# Side-chain substitutions in a nanobody against a sterol-binding protein

The target was a sterol-binding protein from the Bacteroidota/Chlorobiota group, and the binder was a 115-residue nanobody.

Target sequence: MAIETLHDLFEAYQKNFVPERAEGIDATFQLHLSGEGGGDFVLRVRDGHLTIEEGVAENPTTTLRASARDWIDLSLGRANPMTLMMTGRLKVSGSIPMATKFQSMFRTG

Starting nanobody: EVQLVESGGGLVQAGESLRLSCAASGSIANYYLLGWYRQPPGKQREGVAAINKEGDTVYAESVKGRFAISKANAKNTVYLQMNSLRPEDTAVYYCKVYLDYPPYWGQGTQVTVSS

Modelled complex:
Amino acid sequence: MAIETLHDLFEAYQKNFVPERAEGIDATFQLHLSGEGGGDFVLRVRDGHLTIEEGVAENPTTTLRASARDWIDLSLGRANPMTLMMTGRLKVSGSIPMATKFQSMFRTG
Amino acid sequence: EVQLVESGGGLVQAGESLRLSCAASGSIANYYLLGWYRQPPGKQREGVAAINKEGDTVYAESVKGRFAISKANAKNTVYLQMNSLRPEDTAVYYCKVYLDYPPYWGQGTQVTVSS
Repeated sequence: MAIETLHDLFEAYQKNFVPERAEGIDATFQLHLSGEGGGDFVLRVRDGHLTIEEGVAENPTTTLRASARDWIDLSLGRANPMTLMMTGRLKVSGSIPMATKFQSMFRTG
Repeated sequence: EVQLVESGGGLVQAGESLRLSCAASGSIANYYLLGWYRQPPGKQREGVAAINKEGDTVYAESVKGRFAISKANAKNTVYLQMNSLRPEDTAVYYCKVYLDYPPYWGQGTQVTVSS
């Protein structure tokens, strides 16, 4: 299925999530995604499960800010996270180690 | 708290080289991203180069092929080798590192390239 929207992407996250790679992790990721089709989303990883809800968490482990387009491109391997961070297009606050672990929790094919 | 001290800046002529150093007060082996940024006169700070924990590097388009970022974990130091310098490279250069919380900046070192 083609990934064109955040809803497509979040469905793919749920499908490709690998519980074994999140073992022992209890983390809340706050996404603030700007631009067309964007929004605020809370991704919770706990007990080997991923949940995704629209909203704002009180105490996220890691907060990530980007445009919705850049976030989709990053997630699809079309953009380099180091370049996005260096140029200010991806901003990460809170736990950096947890931000890097997030990408590893998903099947890449 | 991590302290960062940049050094190696100065006045050079176009075409010459400089090597900047950023010495950290603690171990850099666990830093997830280390980078060099610069602020040209009258302009906003911009990213120049970054290196991650695994040694992968990225560069701004304007410096590719001329600048090289590297690190020596044993010396807790990040380097920026700057070759074929141009007047447009004139800026205050800053070291920036990411650990767990939040990123740390150095105080900056001035690089001035005369024509």

The starting design sat against a largely nonpolar, helical surface. Its Leu33 (CDR1), Tyr37 (framework), Asn52 and Val58 (both CDR2) covered the target's Met82, Met85 and Met86. Its Tyr32 (CDR1), Tyr98 and Asp100 (both CDR3) gathered around the target's Ile96, Pro97 and Thr100.

All structures and binding effects described here were computed, and none was measured. Each mutant was built on the baseline, meaning the best design so far, and compared with it. Substitutions are always in the nanobody, which is numbered sequentially rather than by an antibody scheme.

## 1. Tyr32Phe

Tyr32 in CDR1 lay against the target's Ile96, Pro97 and Thr100. Replacing it with phenylalanine was predicted to leave binding about the same, so tyrosine stayed. Phe32 still met Ile96 and Pro97 but lost Thr100, suggesting that neither the hydroxyl nor that contact mattered much.

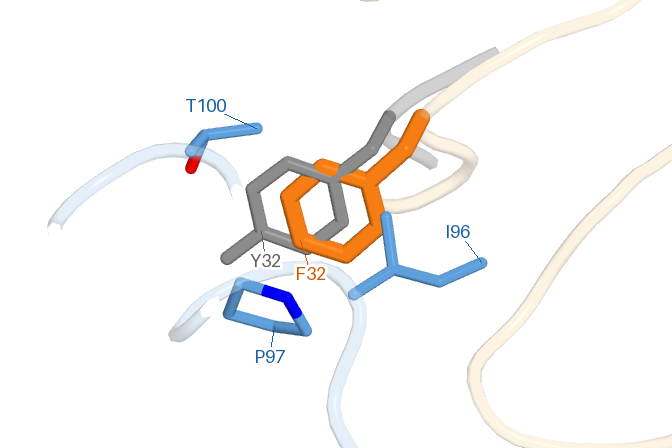
Tyr32Phe beside the target's Ile96, Pro97 and Thr100, with the old side chain gray, the new one orange and target residues blue. These views use one predicted model apiece and draw its polar contacts as dashes; the discussion ignores those that don't recur across predictions.

## 2. Asn52Asp

Asn52 in CDR2 rested on the target's Met82. Aspartate was predicted to diminish binding and was dropped. The mutant could not be placed reliably on the target. The two side chains have nearly the same shape, so the cost may have come from putting a charge beside methionine or losing the amide's hydrogen-bond donor.

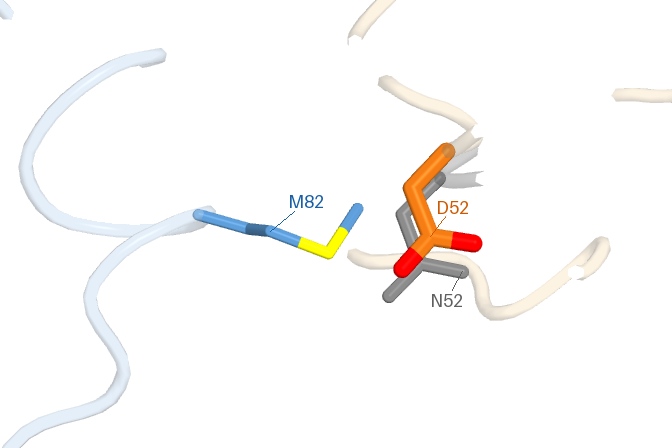
Asn52Asp near the target's Met82.

## 3. Val58Ala

Val58, also in CDR2, touched both Met82 and Met86 of the target. With alanine, predicted binding diminished, and valine was kept. No dependable pose emerged, but a lone methyl group was probably too short to span the two methionines.

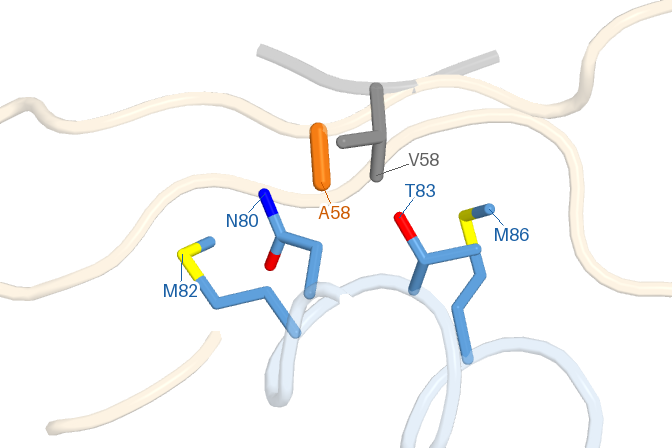
Val58Ala with the target's Asn80, Met82, Thr83 and Met86.

## 4. Ala50Ser

Ala50 in CDR2 only grazed the target's Met82 and Met86. Serine was predicted to diminish binding sharply and was rejected. The mutant's placement was uncertain, though a hydroxyl enclosed by methionines could give up water without finding a new partner. Even a lightly touching position can be sensitive.

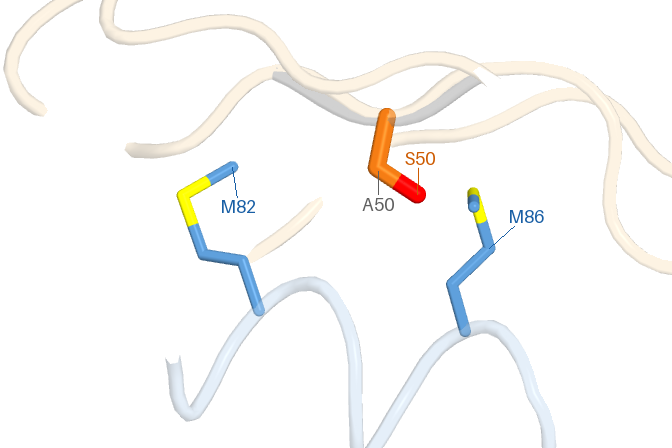
Ala50Ser, laid onto the baseline's pose, beside the target's Met82 and Met86.

## 5. Leu33Met

Leu33 in CDR1 pressed against the target's Met82 and Met85. Methionine was predicted to boost binding, and this mutant became the baseline. Met33 touched the same two residues, so the gain presumably lay in the fit: an unbranched, flexible chain can settle between nonpolar neighbors more easily than a forked leucine.

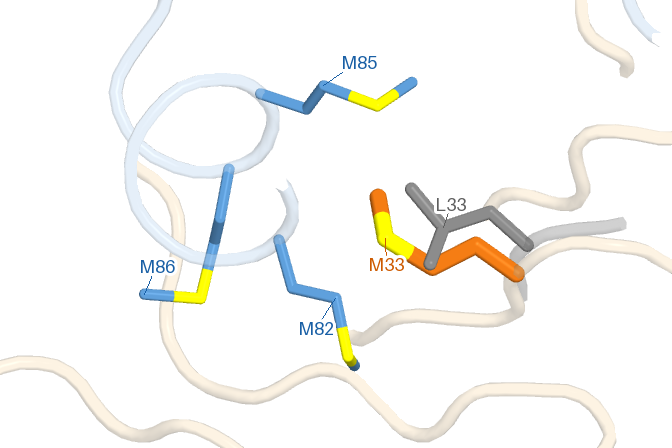
Leu33Met among the target's Met82, Met85 and Met86.

## 6. Asn52Ile

This substitution put isoleucine in place of the CDR2 asparagine resting on the target's Met82. Predicted binding diminished greatly, and Asn52 stayed. The model found no trustworthy pose. Since charged and nonpolar replacements had both fared poorly, the neutral amide itself seemed important, perhaps for the loop's shape.

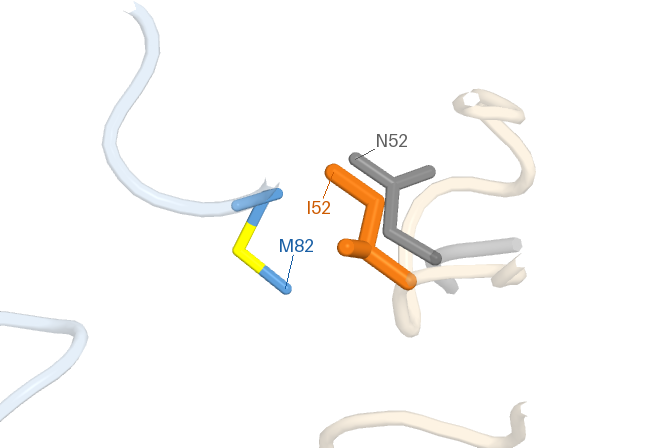
Asn52Ile next to the target's Met82.

## 7. Asp100Glu

In the current baseline, Asp100 of CDR3 only brushed the target's Ile96. Lengthening it to glutamate made no appreciable difference to predicted binding and was not adopted. Glu100 lightly touched Gly94 and Ile96, neither of which offers a positive charge to reward the longer reach.

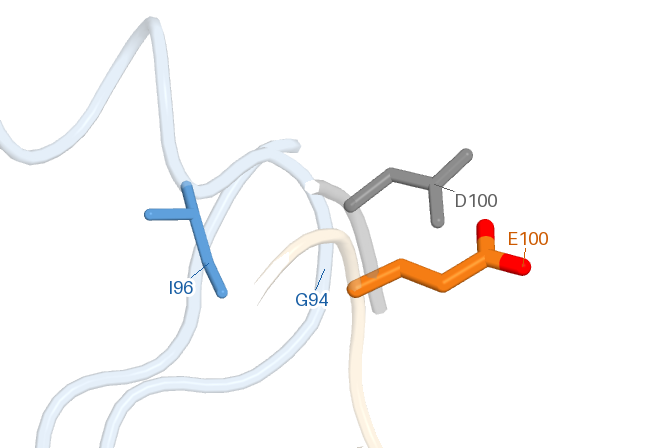
Asp100Glu near the target's Gly94 and Ile96.

## 8. Tyr101Arg

Tyr101 in CDR3 leaned on the target's Ser93. A boost in binding was predicted for arginine, which was carried forward. Arg101 skimmed the target's Gly94, Ser95 and Ile96 instead. A flexible, charged chain may suit this loop edge better than a ring, although such faint contacts do not establish the reason.

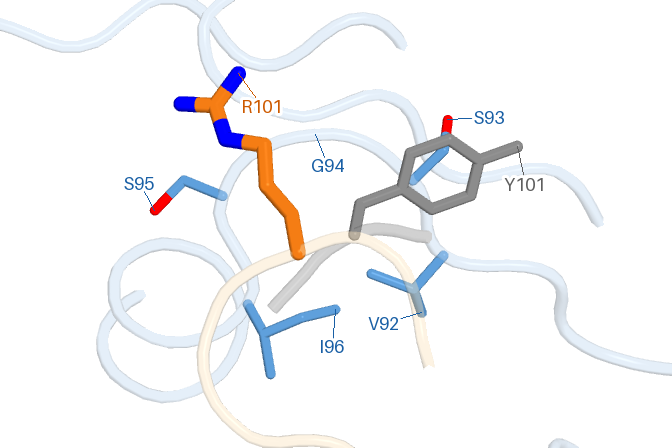
Tyr101Arg along the target's Val92, Ser93, Gly94, Ser95 and Ile96.

## 9. Lys53Arg

Lys53 in CDR2 made no lasting contact with the target. Predicted binding was essentially unchanged with arginine, so lysine remained. Arg53 also stayed clear of the target, which probably explains why exchanging one positive side chain for another did so little.

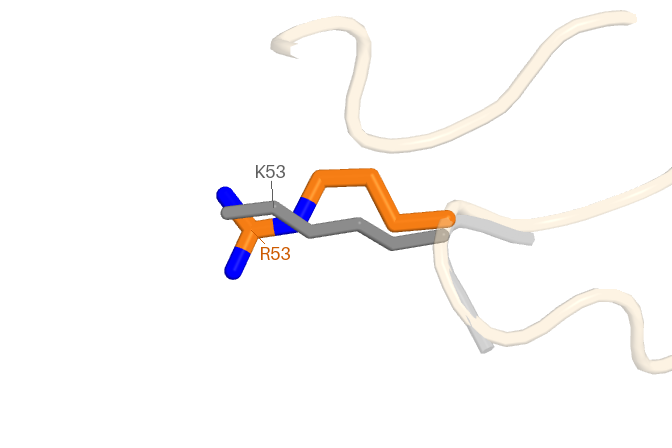
Lys53Arg, with no target residue close enough to be drawn.

## 10. Arg101Lys

Arg101 in CDR3 lightly touched the target's Gly94, Ser95 and Ile96. Lysine was predicted to bind about equally well, and the baseline kept arginine. Lys101 still grazed Gly94 and Ile96. The advantage over tyrosine therefore seemed to lie in length, flexibility or positive charge, which both residues share.

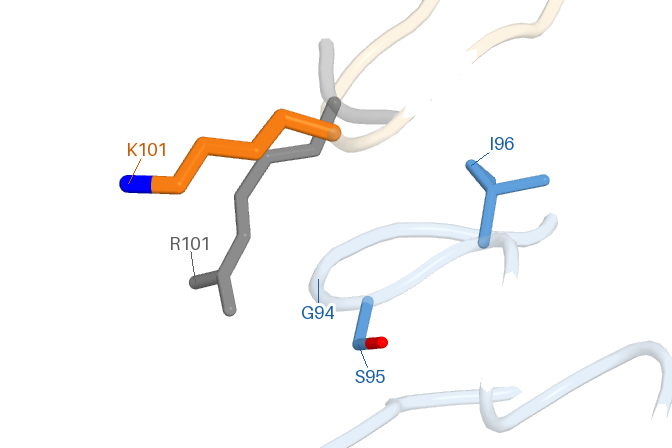
Arg101Lys beside the target's Gly94, Ser95 and Ile96.

## 11. Val58His

Here histidine replaced the CDR2 valine that bridged the target's Met82 and Met86. The substitution was predicted to diminish binding severely and was discarded. His58 kept Met82 and formed a hydrogen bond to the target's Thr83, but lost Met86. Together with the alanine result, this suggested that covering both methionines was worth more than a new polar bond.

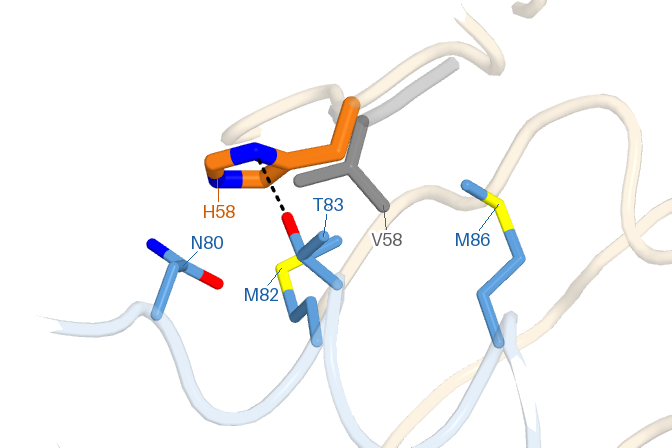
Val58His with the target's Asn80, Met82, Thr83 and Met86.

## 12. Tyr32Val, Tyr98Trp, Leu99Ile and Pro102Ala

Tyr32 in CDR1 lay on the target's Ile96, Pro97 and Thr100. In CDR3, Tyr98 packed against the target's Met85 and Ile96, Leu99 grazed Ile96 and Pro97, and Pro102 had no stable contact. Together, the four substitutions were predicted to boost binding, and all entered the baseline.

Val32 and Trp98 kept their predecessors' partners, while Ile99 and Ala102 brushed Ile96. The nanobody's unchanged Tyr37 gained a hydrogen bond to the backbone of the target's Met86. A larger ring at 98 and a smaller side chain at 32 may have improved the fit around Ile96, but no single substitution could be credited.

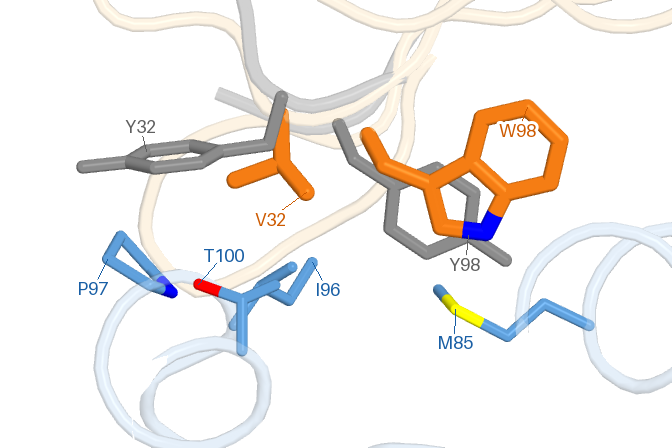
Tyr32Val and Tyr98Trp with the target's Met85, Ile96, Pro97 and Thr100.

## 13. Ala29Ser

Ala29 in CDR1 had no persistent contact with the target. Serine left predicted binding roughly where it was and was not retained. Ser29 made no steady contact either. Unlike the same exchange at position 50, this one probably left its hydroxyl outside the interface.

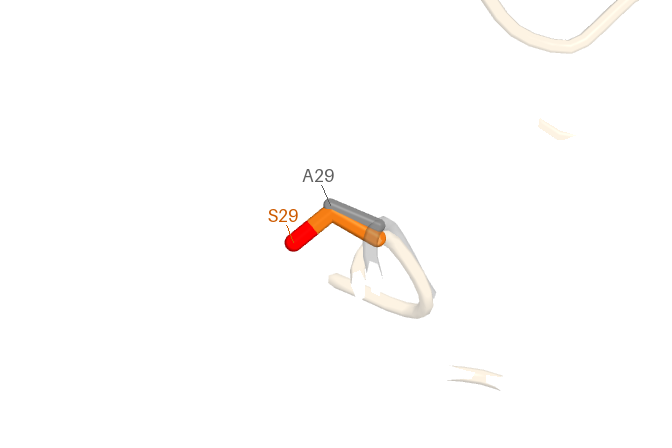
Ala29Ser, with no target residue near enough to be shown.

## 14. Ile51Leu, Ile99Pro, Asp100Val and Ala102Phe

Ile51 in CDR2 grazed the target's Met82, while Ile99 and Ala102 in CDR3 grazed its Ile96. By now the nanobody's Asp100 formed a backbone-to-backbone hydrogen bond with Ile96. The combination was predicted to diminish binding substantially, and none of it was kept.

Val100 preserved the backbone bond, Leu51 and Phe102 kept their light contacts, and Pro99 shifted to the target's Pro97. Elsewhere, Val32 lost its packing on the target's Thr100, and Arg101 lost its packing on Gly94. Proline or the added nonpolar bulk may have distorted CDR3, but the effects could not be separated.

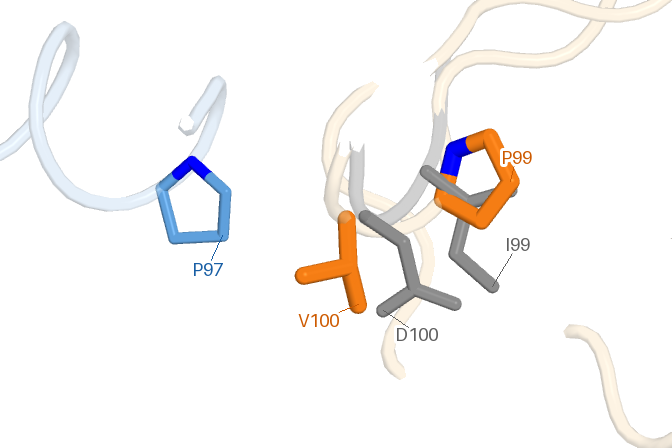
Asp100Val and Ile99Pro near the target's Pro97.

## 15. Pro103Thr

Pro103 in CDR3 made only glancing contact with the target's Ile96. Threonine was predicted to boost binding, giving a new baseline. Thr103 touched Ile96 just as lightly, and Val32 lost its contact with the target's Thr100. The contacts did not explain the gain, though removing proline's backbone constraint may have let the loop settle.

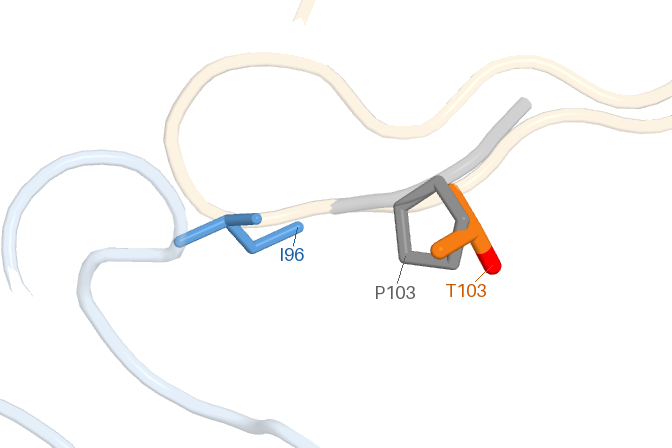
Pro103Thr beside the target's Ile96.

## 16. Asn52Phe

Phenylalanine replaced Asn52, the CDR2 neighbor of the target's Met82. Predicted binding diminished steeply, so asparagine was retained. The mutant had no reliable pose. Aromatic rings often pair well with methionine, but as with aspartate and isoleucine, this position appeared to need asparagine's small, neutral, polar side chain.

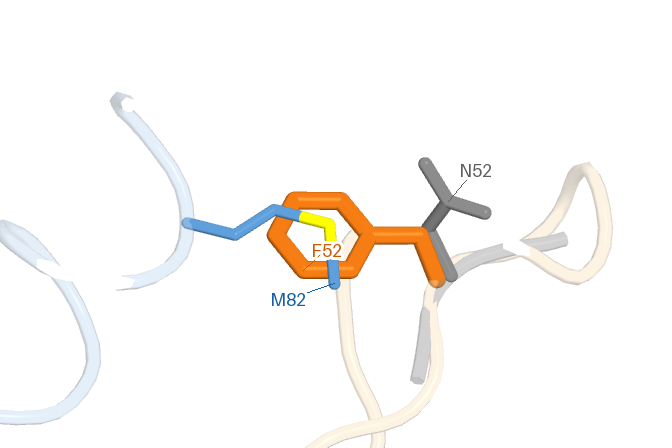
Asn52Phe, laid onto the baseline's pose, near the target's Met82.

## The final design

The best design was mutant 15, which carried Tyr32Val, Leu33Met, Tyr98Trp, Leu99Ile, Tyr101Arg, Pro102Ala and Pro103Thr. It was predicted to bind far better than the starting nanobody, and its interface was modelled with confidence.

Final nanobody: EVQLVESGGGLVQAGESLRLSCAASGSIANYVMLGWYRQPPGKQREGVAAINKEGDTVYAESVKGRFAISKANAKNTVYLQMNSLRPEDTAVYYCKVWIDRATYWGQGTQVTVSS

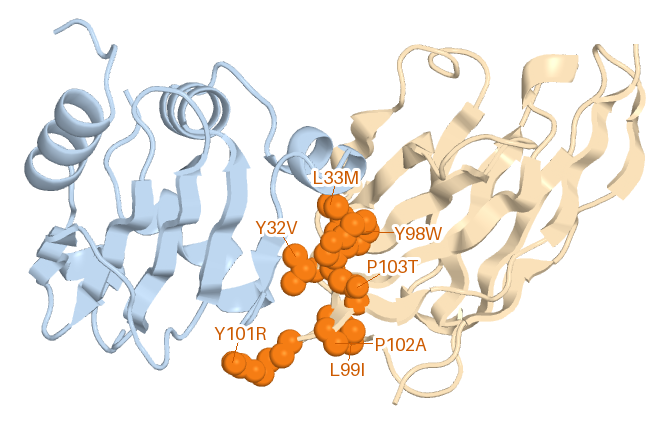
The whole final complex, with the target pale blue, the nanobody pale orange and side chains that differ from the start as orange spheres.

## What this target wants from a binder

The predictions favored close nonpolar packing on the target's Met82, Met85 and Met86. On the nanobody, that meant flexible Met33, compact Val58 and small Ala50, with neutral Asn52 beside Met82. Framework Tyr37 packed on Met86 and hydrogen-bonded to its backbone.

Around the target's Ile96 and Pro97, the favored design used nonpolar Val32 and a large aromatic, Trp98, that also reached Met85, although these two were adopted only as part of a group. Nanobody position 100 bonded to Ile96 through its backbone. Position 101, beside the target's Gly94, preferred arginine or lysine to tyrosine, and position 103 preferred threonine to proline.

The predictions argued against a hydroxyl at nanobody position 50, a charged or nonpolar replacement for Asn52, and shrinking Val58 or trading its packing for a hydrogen bond. They also disfavored the combination that put proline and extra nonpolar bulk into CDR3. Conservative substitutions away from the interface, at 29 and 53, offered no predicted gain.